An arginine on a helix rich in aromatic side chains was the most distinctive residue of the site examined on the target, a plasmid stabilization system protein from Gammaproteobacteria. The binder was a 67-residue helical miniprotein. All structures and effects on binding were computed predictions, not measurements.

Target sequence: MRFEYSFAFRDQLHDRFYYLARHIGQIATQELLDSFIAGFEGRVNGHPESTPLCIEAADLGFTTYHDYVDPKLQLRAIYRFSESEGIVYPLLFLSTKQSIRQALIQYCLRQ

Starting binder: MISKEEVKYFKEKIVESLGLDVEVDDEIVEEALEIIREMKEKGEITSILQELFIFQDIIKEKLEEQS

Folding the sequences together gives this model.
């Protein structure tokens, strides 16, 4: 299964890296974030619709977006799946403390 | 082929993320993205996080050559 990460996701991942690196160092930060990505891809590979639908996205008219959460790391990926292409599109990378609705609105305005 | 939308996005990212006030030519961004694509095909980039840092490093190097 192919993963095509949005520019917003990449930007958010990069911002999180620099924030965490100031507190726990670059090596530990890279291991933590790489672990999240591996867990995310492992969960959705083969079963991309197994995670809950993103309610905040549905409220905005995007009824096929899913919400993957790693509760141990307190991180999330908002994504959609194109069955016809066989591609998962990770759209937003957020902490569980961030407002999904506000992040979605900013994502839509920047498209 | 690298799209014009990709180039525009990464130019904005350079200014926003790297704090550079230097104008970067589209060709430089296209070259950096092509290098990234080739490295991904060779398996030299295995993490989306690596991709971001390598892109930044390539751009910084090319800008230093420009001066």
């Amino acid at each position: 299964m192919r993963f095509e990460y949005s520019f917003a996701f990449r930007d958010q991942l990069h911002d999180r890296f620099y924030y965490l690196a100031r507190h726990i160092g670059q090596i530990a930060t890279q291991e933590l974030l790489d672990s999240f990505i591996a867990g995310f891809e492992g969960r959705v590979n083969g079963h991309p619709e197994s995670t809950p639908l993103c309610i905040e996205a549905a409220d905005l008219g995007f009824t096929t977006y899913h919400d993957y959460v790693d509760p141990k790391l307190q991180l999330r990926a908002i994504y959609r799946f194109s069955e016809s292409e066989g591609i998962v599109y990770p759209l937003l990378f957020l902490s569980t403390k961030q407002s999904i609705r506000q992040a979605l609105i900013q994502y839509c305005l920047r498209q | 082929m690298i799209s014009k939308e990709e180039v525009k996005y990464f130019k904005e990212k350079i200014v926003e993320s790297l704090g550079l006030d230097v104008e970067v030519d589209d060709e430089i961004v296209e070259e950096a993205l092509e290098i990234i694509r080739e490295m991904k095909e060779k398996g030299e980039i295995t993490s989306i996080l690596q991709e971001l840092f390598i892109f930044q490093d390539i751009i910084k190097e090319k800008l230093e050559e420009q001066s």

The starting design could not be placed reliably on the target. Every swap below was made in the binder.

Trial 1 made F10I in helix 1, where the phenylalanine had no contacts that could be assigned. Checked in silico, the swap looked like a downgrade. The variant also lacked a dependable pose, so the structure offered no explanation.

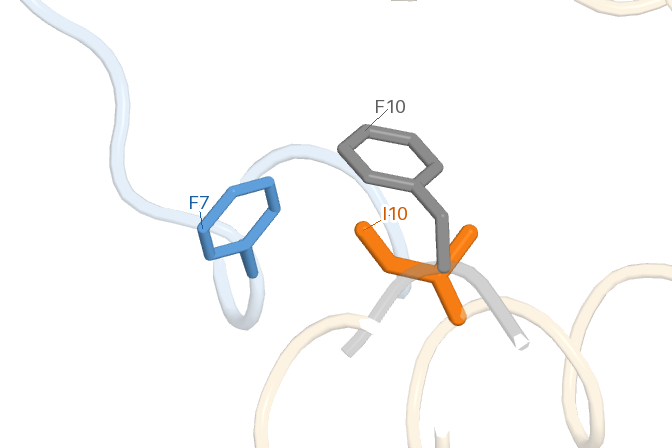
F10I near target F7, with the old side chain in gray, the new one in orange and target residues in blue. Dashes in these pictures mark polar contacts in a single prediction; some don't hold up in repeat predictions, and the text doesn't count them.

Trial 2 made E51Y in helix 3 of the starting design, again with no known contacts. The predicted association was weaker than in the running best. Placement remained uncertain, and the cost of trading a charge for a ring could not be traced to any contact.

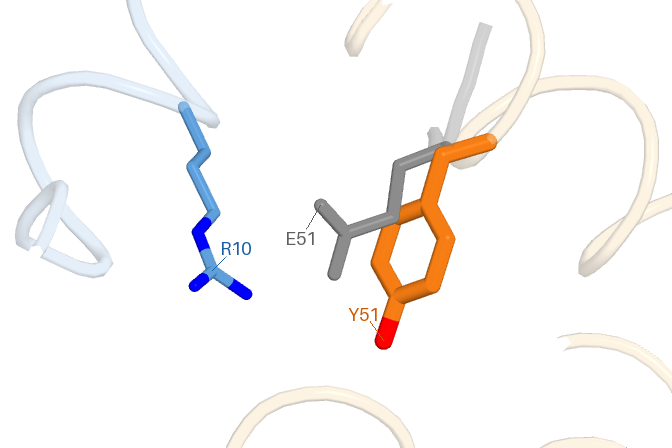
E51Y near target R10.

Trial 3 combined L52Q and F53L, neighbors on helix 3 whose partners were also unknown. Binding was expected to be stronger, and the variant became the running best. A defined pose emerged, with binder L53 against target F17 and Q30, and binder Q52 grazing target R10 and H14. A polar amide plausibly suited those polar neighbors better than leucine, although this trial alone could not separate the swaps.

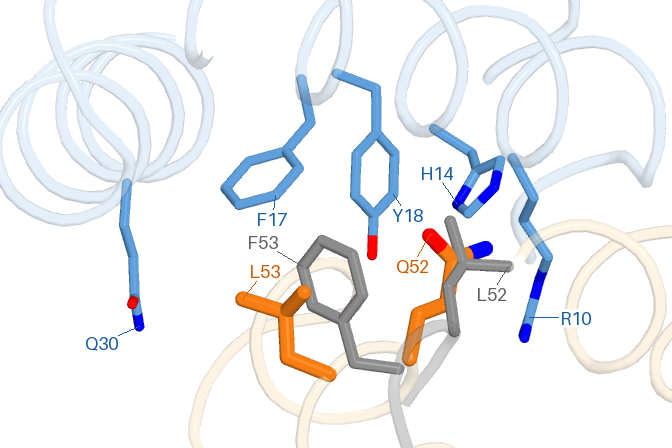
L52Q and F53L with target R10, H14, F17, Y18 and Q30.

Trial 4 made L53F, reversing the swap at the residue that lay against target F17 and Q30. Here predicted binding held steady, and the running best kept its leucine. The ring met the same partners. Binder E6 gained packing on target F7 and binder K13 engaged target H14 and D15, while binder Q56 lost its hydrogen bond to target Y18. Since either hydrophobic residue served at position 53, the earlier gain was attributable to L52Q.

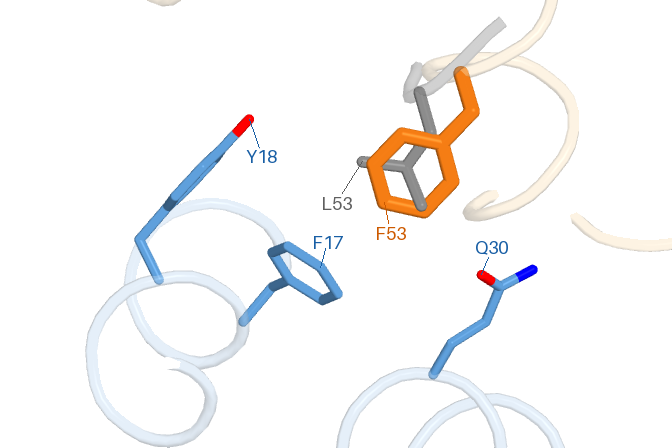
L53F with target F17, Y18 and Q30.

Trial 5 paired L53F with S47A, replacing a loop serine that hydrogen-bonded to target D34. The predicted strength of binding shrank, and the pose became uncertain. Because L53F alone had been neutral, the loss pointed to S47A. The serine hydroxyl probably anchored the start of helix 3 to the carboxylate, which alanine cannot do.

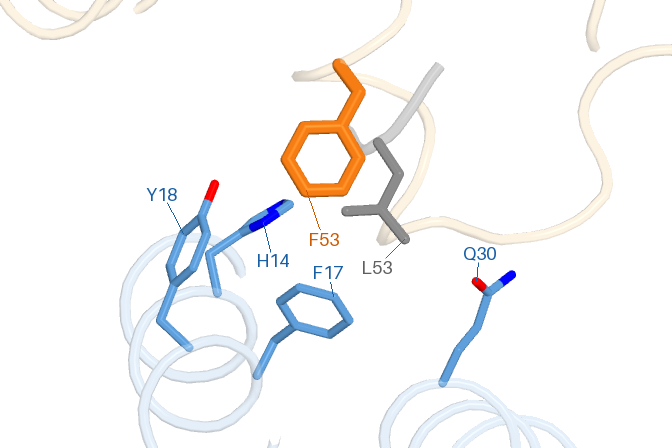
The L53F swap of this pair, with target H14, F17, Y18 and Q30.

Trial 6 combined I48F and Q56Y. The isoleucine had nestled among target Y5, F9, R10 and L13, and the glutamine had hydrogen-bonded to target Y18. The computed effect was strongly unfavorable for binding, and no reliable pose survived. A ring may have crowded the pocket at position 48 or disrupted the polar contact at 56, but neither swap could be blamed individually.

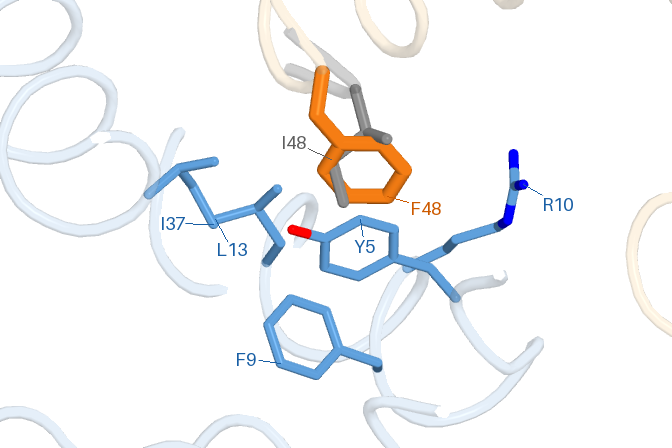
The I48F swap of this pair, with target Y5, F9, R10, L13 and I37.

Trial 7 made E6Y on helix 1, where the glutamate only brushed target F7. In silico this looked like a major upgrade, and it joined the running best. The tyrosine packed against that phenylalanine, probably offering it a better surface than a carboxylate had. Binder K13 also gained packing on target H14 and a salt bridge to target D15, while binder Y9 lost a hydrogen bond to the backbone of target R10.

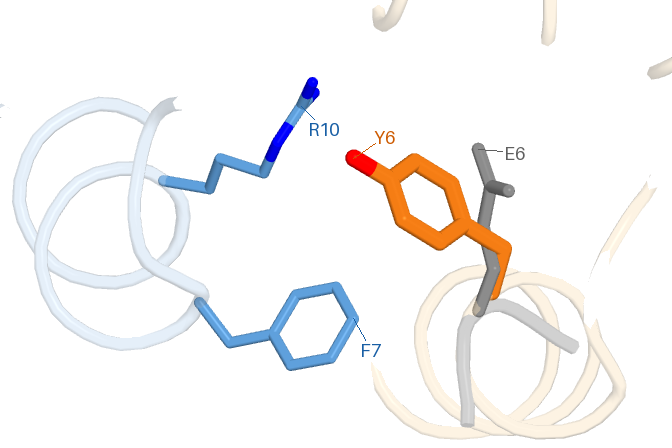
E6Y with target F7 and R10.

Trial 8 made I48M, changing only the residue seated among target Y5, F9, R10 and L13. The modelled association was far weaker than in the running best, and the binder could no longer be placed with confidence. Hydrophobicity alone was evidently insufficient. The pocket seemed to prefer compact, branched isoleucine to a longer, flexible chain, which was also consistent with the result involving phenylalanine.

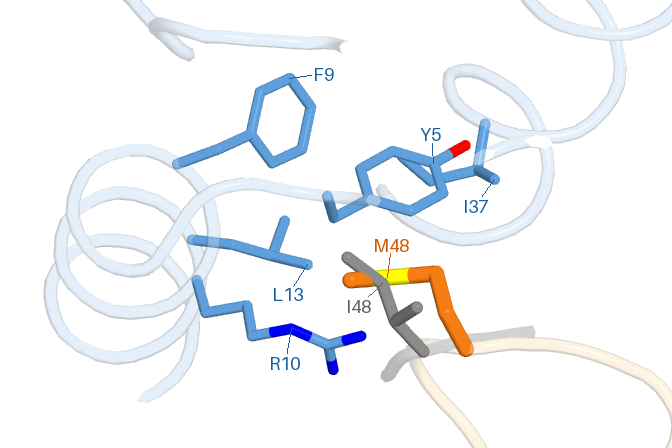
I48M with target Y5, F9, R10, L13 and I37.

Trial 9 combined Y9K and S47K. The tyrosine had rested on target F7 and R10 and hydrogen-bonded to the backbone of target D11, while the serine had bonded to target D34. Binding was expected to be much weaker than that of the running best, and the pose was unresolved. Losing the ring, losing the short hydroxyl anchor or adding positive charge near target R10 could each have contributed.

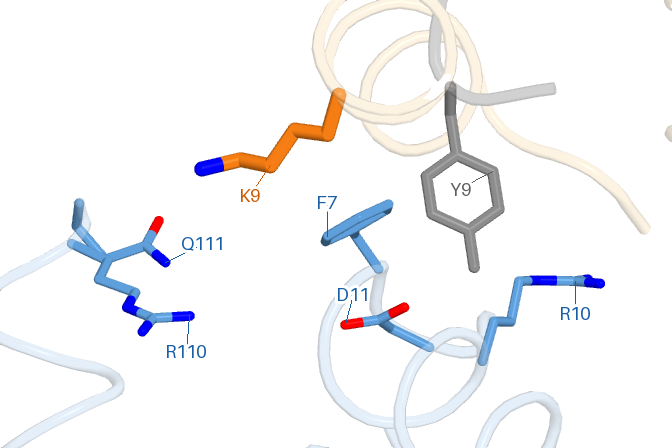
The Y9K swap of this pair, with target F7, R10 and D11.

Trial 10 combined E5H and F10L. Binder E5 had packed on target F7, and binder F10 had made only glancing contact with target R10. Here the swaps sharply lowered predicted binding. The histidine scarcely reached target F7, and the leucine had no stable partner. Binder I48 and L49 gained some packing, but binder Y9 lost its packing on target R10, binder I14 and S17 lost interactions with target H14, and binder E16 approached the like-charged target D15. This pattern suggested a shifted helix 1, though the responsible swap was not isolated.

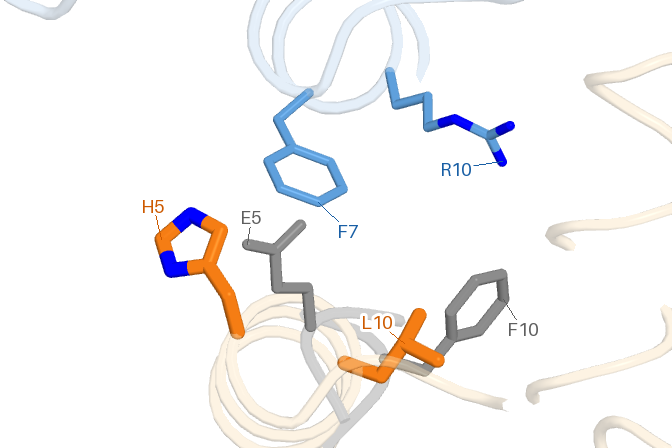
E5H and F10L with target F7 and R10.

Trial 11 made Y9F, removing the hydroxyl from the ring that lay on target F7 and R10 and bonded to the backbone of target D11. The predicted strength of binding grew, and the swap was carried forward. The phenylalanine packed on target F7, R10 and D11. Binder L49 added contact with target L13, while binder S17 lost packing on target H14. The ring apparently mattered more than the hydrogen bond, which may not have repaid the cost of stripping water from the hydroxyl.

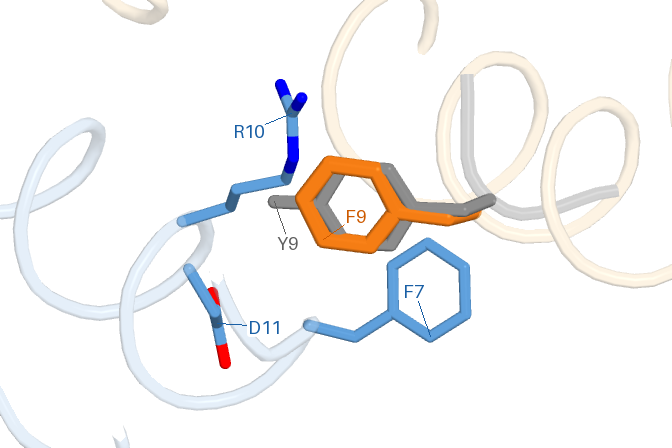
Y9F with target F7, R10 and D11.

Trial 12 combined L49Q and E51V. The leucine had sat among target L13, F17, Q30 and L33, and the glutamate had formed a salt bridge with target R10. The modelled effect was highly unfavorable for binding, with no trustworthy pose. Putting an amide into a largely nonpolar patch and removing the arginine's charge partner were both plausible causes.

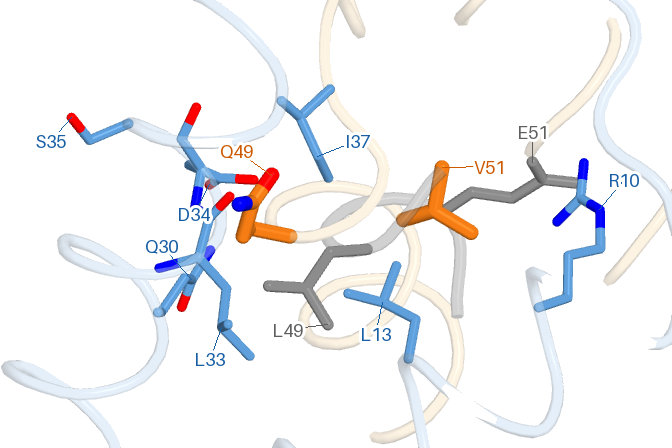
L49Q and E51V laid onto the earlier design's pose, with target R10, L13, Q30 and L33.

Trial 13 made F9Q at the binder ring that covered target F7, R10 and D11. Checked in silico, it looked like a severe downgrade, and the pose was no longer defined. Tyrosine and phenylalanine had both supported a pose here, whereas the variants bearing lysine or glutamine had not, which suggested a need for a flat aromatic face.

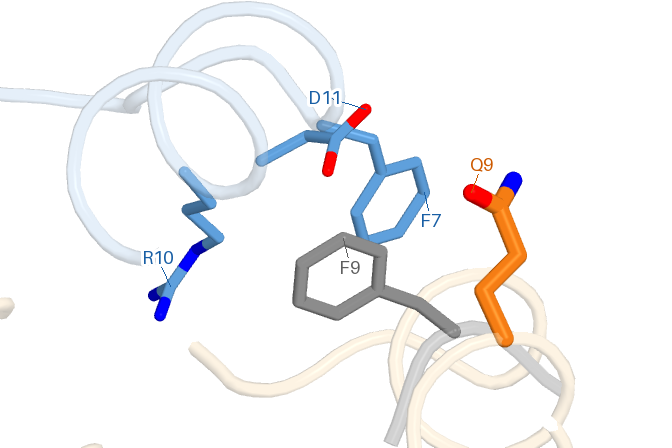
F9Q laid onto the earlier design's pose, with target F7, R10 and D11.

Trial 14 made L18Q, at a binder leucine that only skimmed target Y18. The predicted association was weaker than in the running best. The glutamine found no lasting partner. Binder S17 gained packing on target Y18, but it and binder I14 lost interactions with target H14. The salt bridge from binder K13 to target D15 disappeared, and binder E16 neared the acidic target D11 and D15. The leucine may therefore have helped to position helix 1 despite its marginal contact.

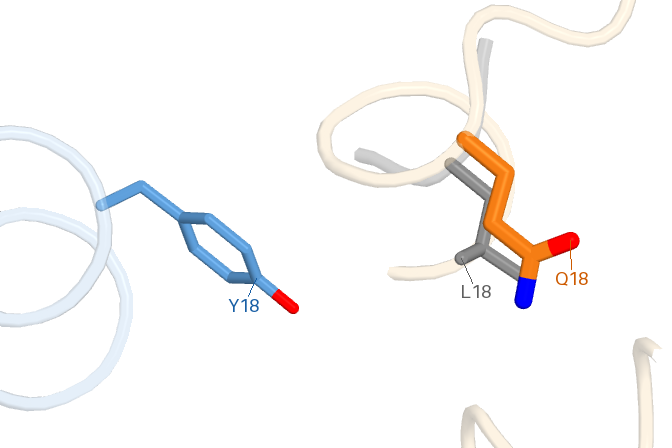
L18Q with target Y18.

Trial 15 combined I14Y and Q52I. The isoleucine had packed on target H14, and the glutamine by then hydrogen-bonded to target R10. Binding was expected to fall far below that of the running best. Binder Y14 kept the histidine contact and bonded to the backbone of target R10, but binder I52 only grazed target R10, L13 and H14. Binder I48 slipped from target F9 and L13 toward I37. The result fitted a preference for a polar residue at 52, although the bulkier tyrosine could also have displaced the binder.

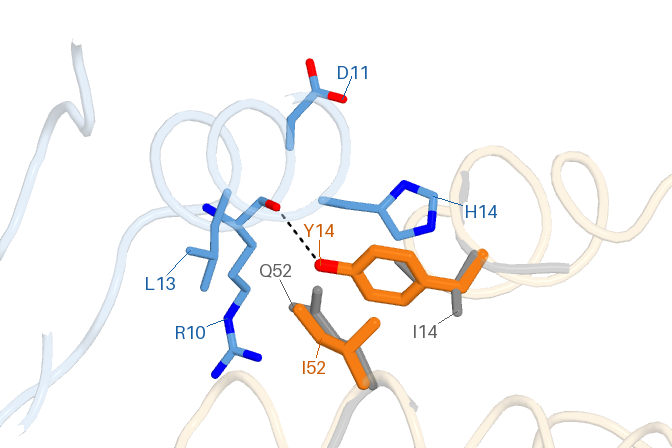
I14Y and Q52I with target R10, D11, L13 and H14.

Trial 16 made L49Y at the residue enclosed by target L13, F17, Q30 and L33. Here the swap greatly lowered predicted binding and left no credible pose. The tyrosine was probably too large or too polar for this patch. Together with the glutamine variant, it suggested a preference for a medium-sized aliphatic side chain.

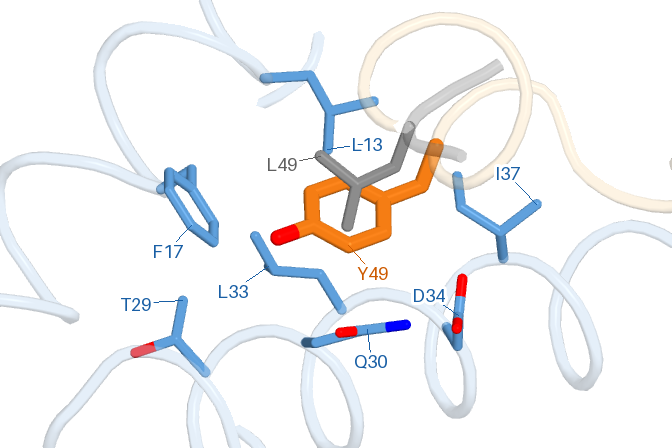
L49Y with target L13, F17, Q30 and L33.

The best design overall came from trial 11 and carried E6Y, Y9F and L52Q. It had a confidently modelled interface and was predicted to bind far better than the start.

Final binder: MISKEYVKFFKEKIVESLGLDVEVDDEIVEEALEIIREMKEKGEITSILQEQLIFQDIIKEKLEEQS

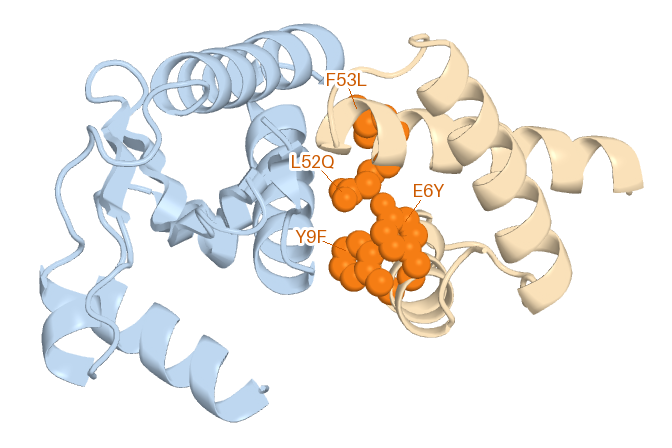
The final complex, with the target in pale blue, the binder in pale orange and side chains that differ from the start as orange spheres.

On binder helix 1, the predictions favored aromatic rings against target F7 and R10: tyrosine at 6, which in the final model also hydrogen-bonded to the arginine, and phenylalanine at 9. On helix 3, they favored isoleucine at 48 in the pocket of target Y5, F9, R10 and L13, and leucine at 49 against target L13, F17, Q30 and L33. Binder position 53 accepted leucine or phenylalanine.

Polar partners surrounded this core. The predictions supported binder S47 opposite target D34 and binder Q52 beside target R10. The best model also retained salt bridges from binder E51 to target R10 and from binder K13 to target D11 and D15, along with hydrogen bonds from binder S17 to target H14 and from binder Q56 to target Y18, although their individual contributions were not established. The predictions argued against longer or bulkier residues at binder 48 and 49, loss of the ring at 9 or the hydroxyl at 47, a nonpolar residue at 52, and glutamine in place of the peripheral leucine at 18.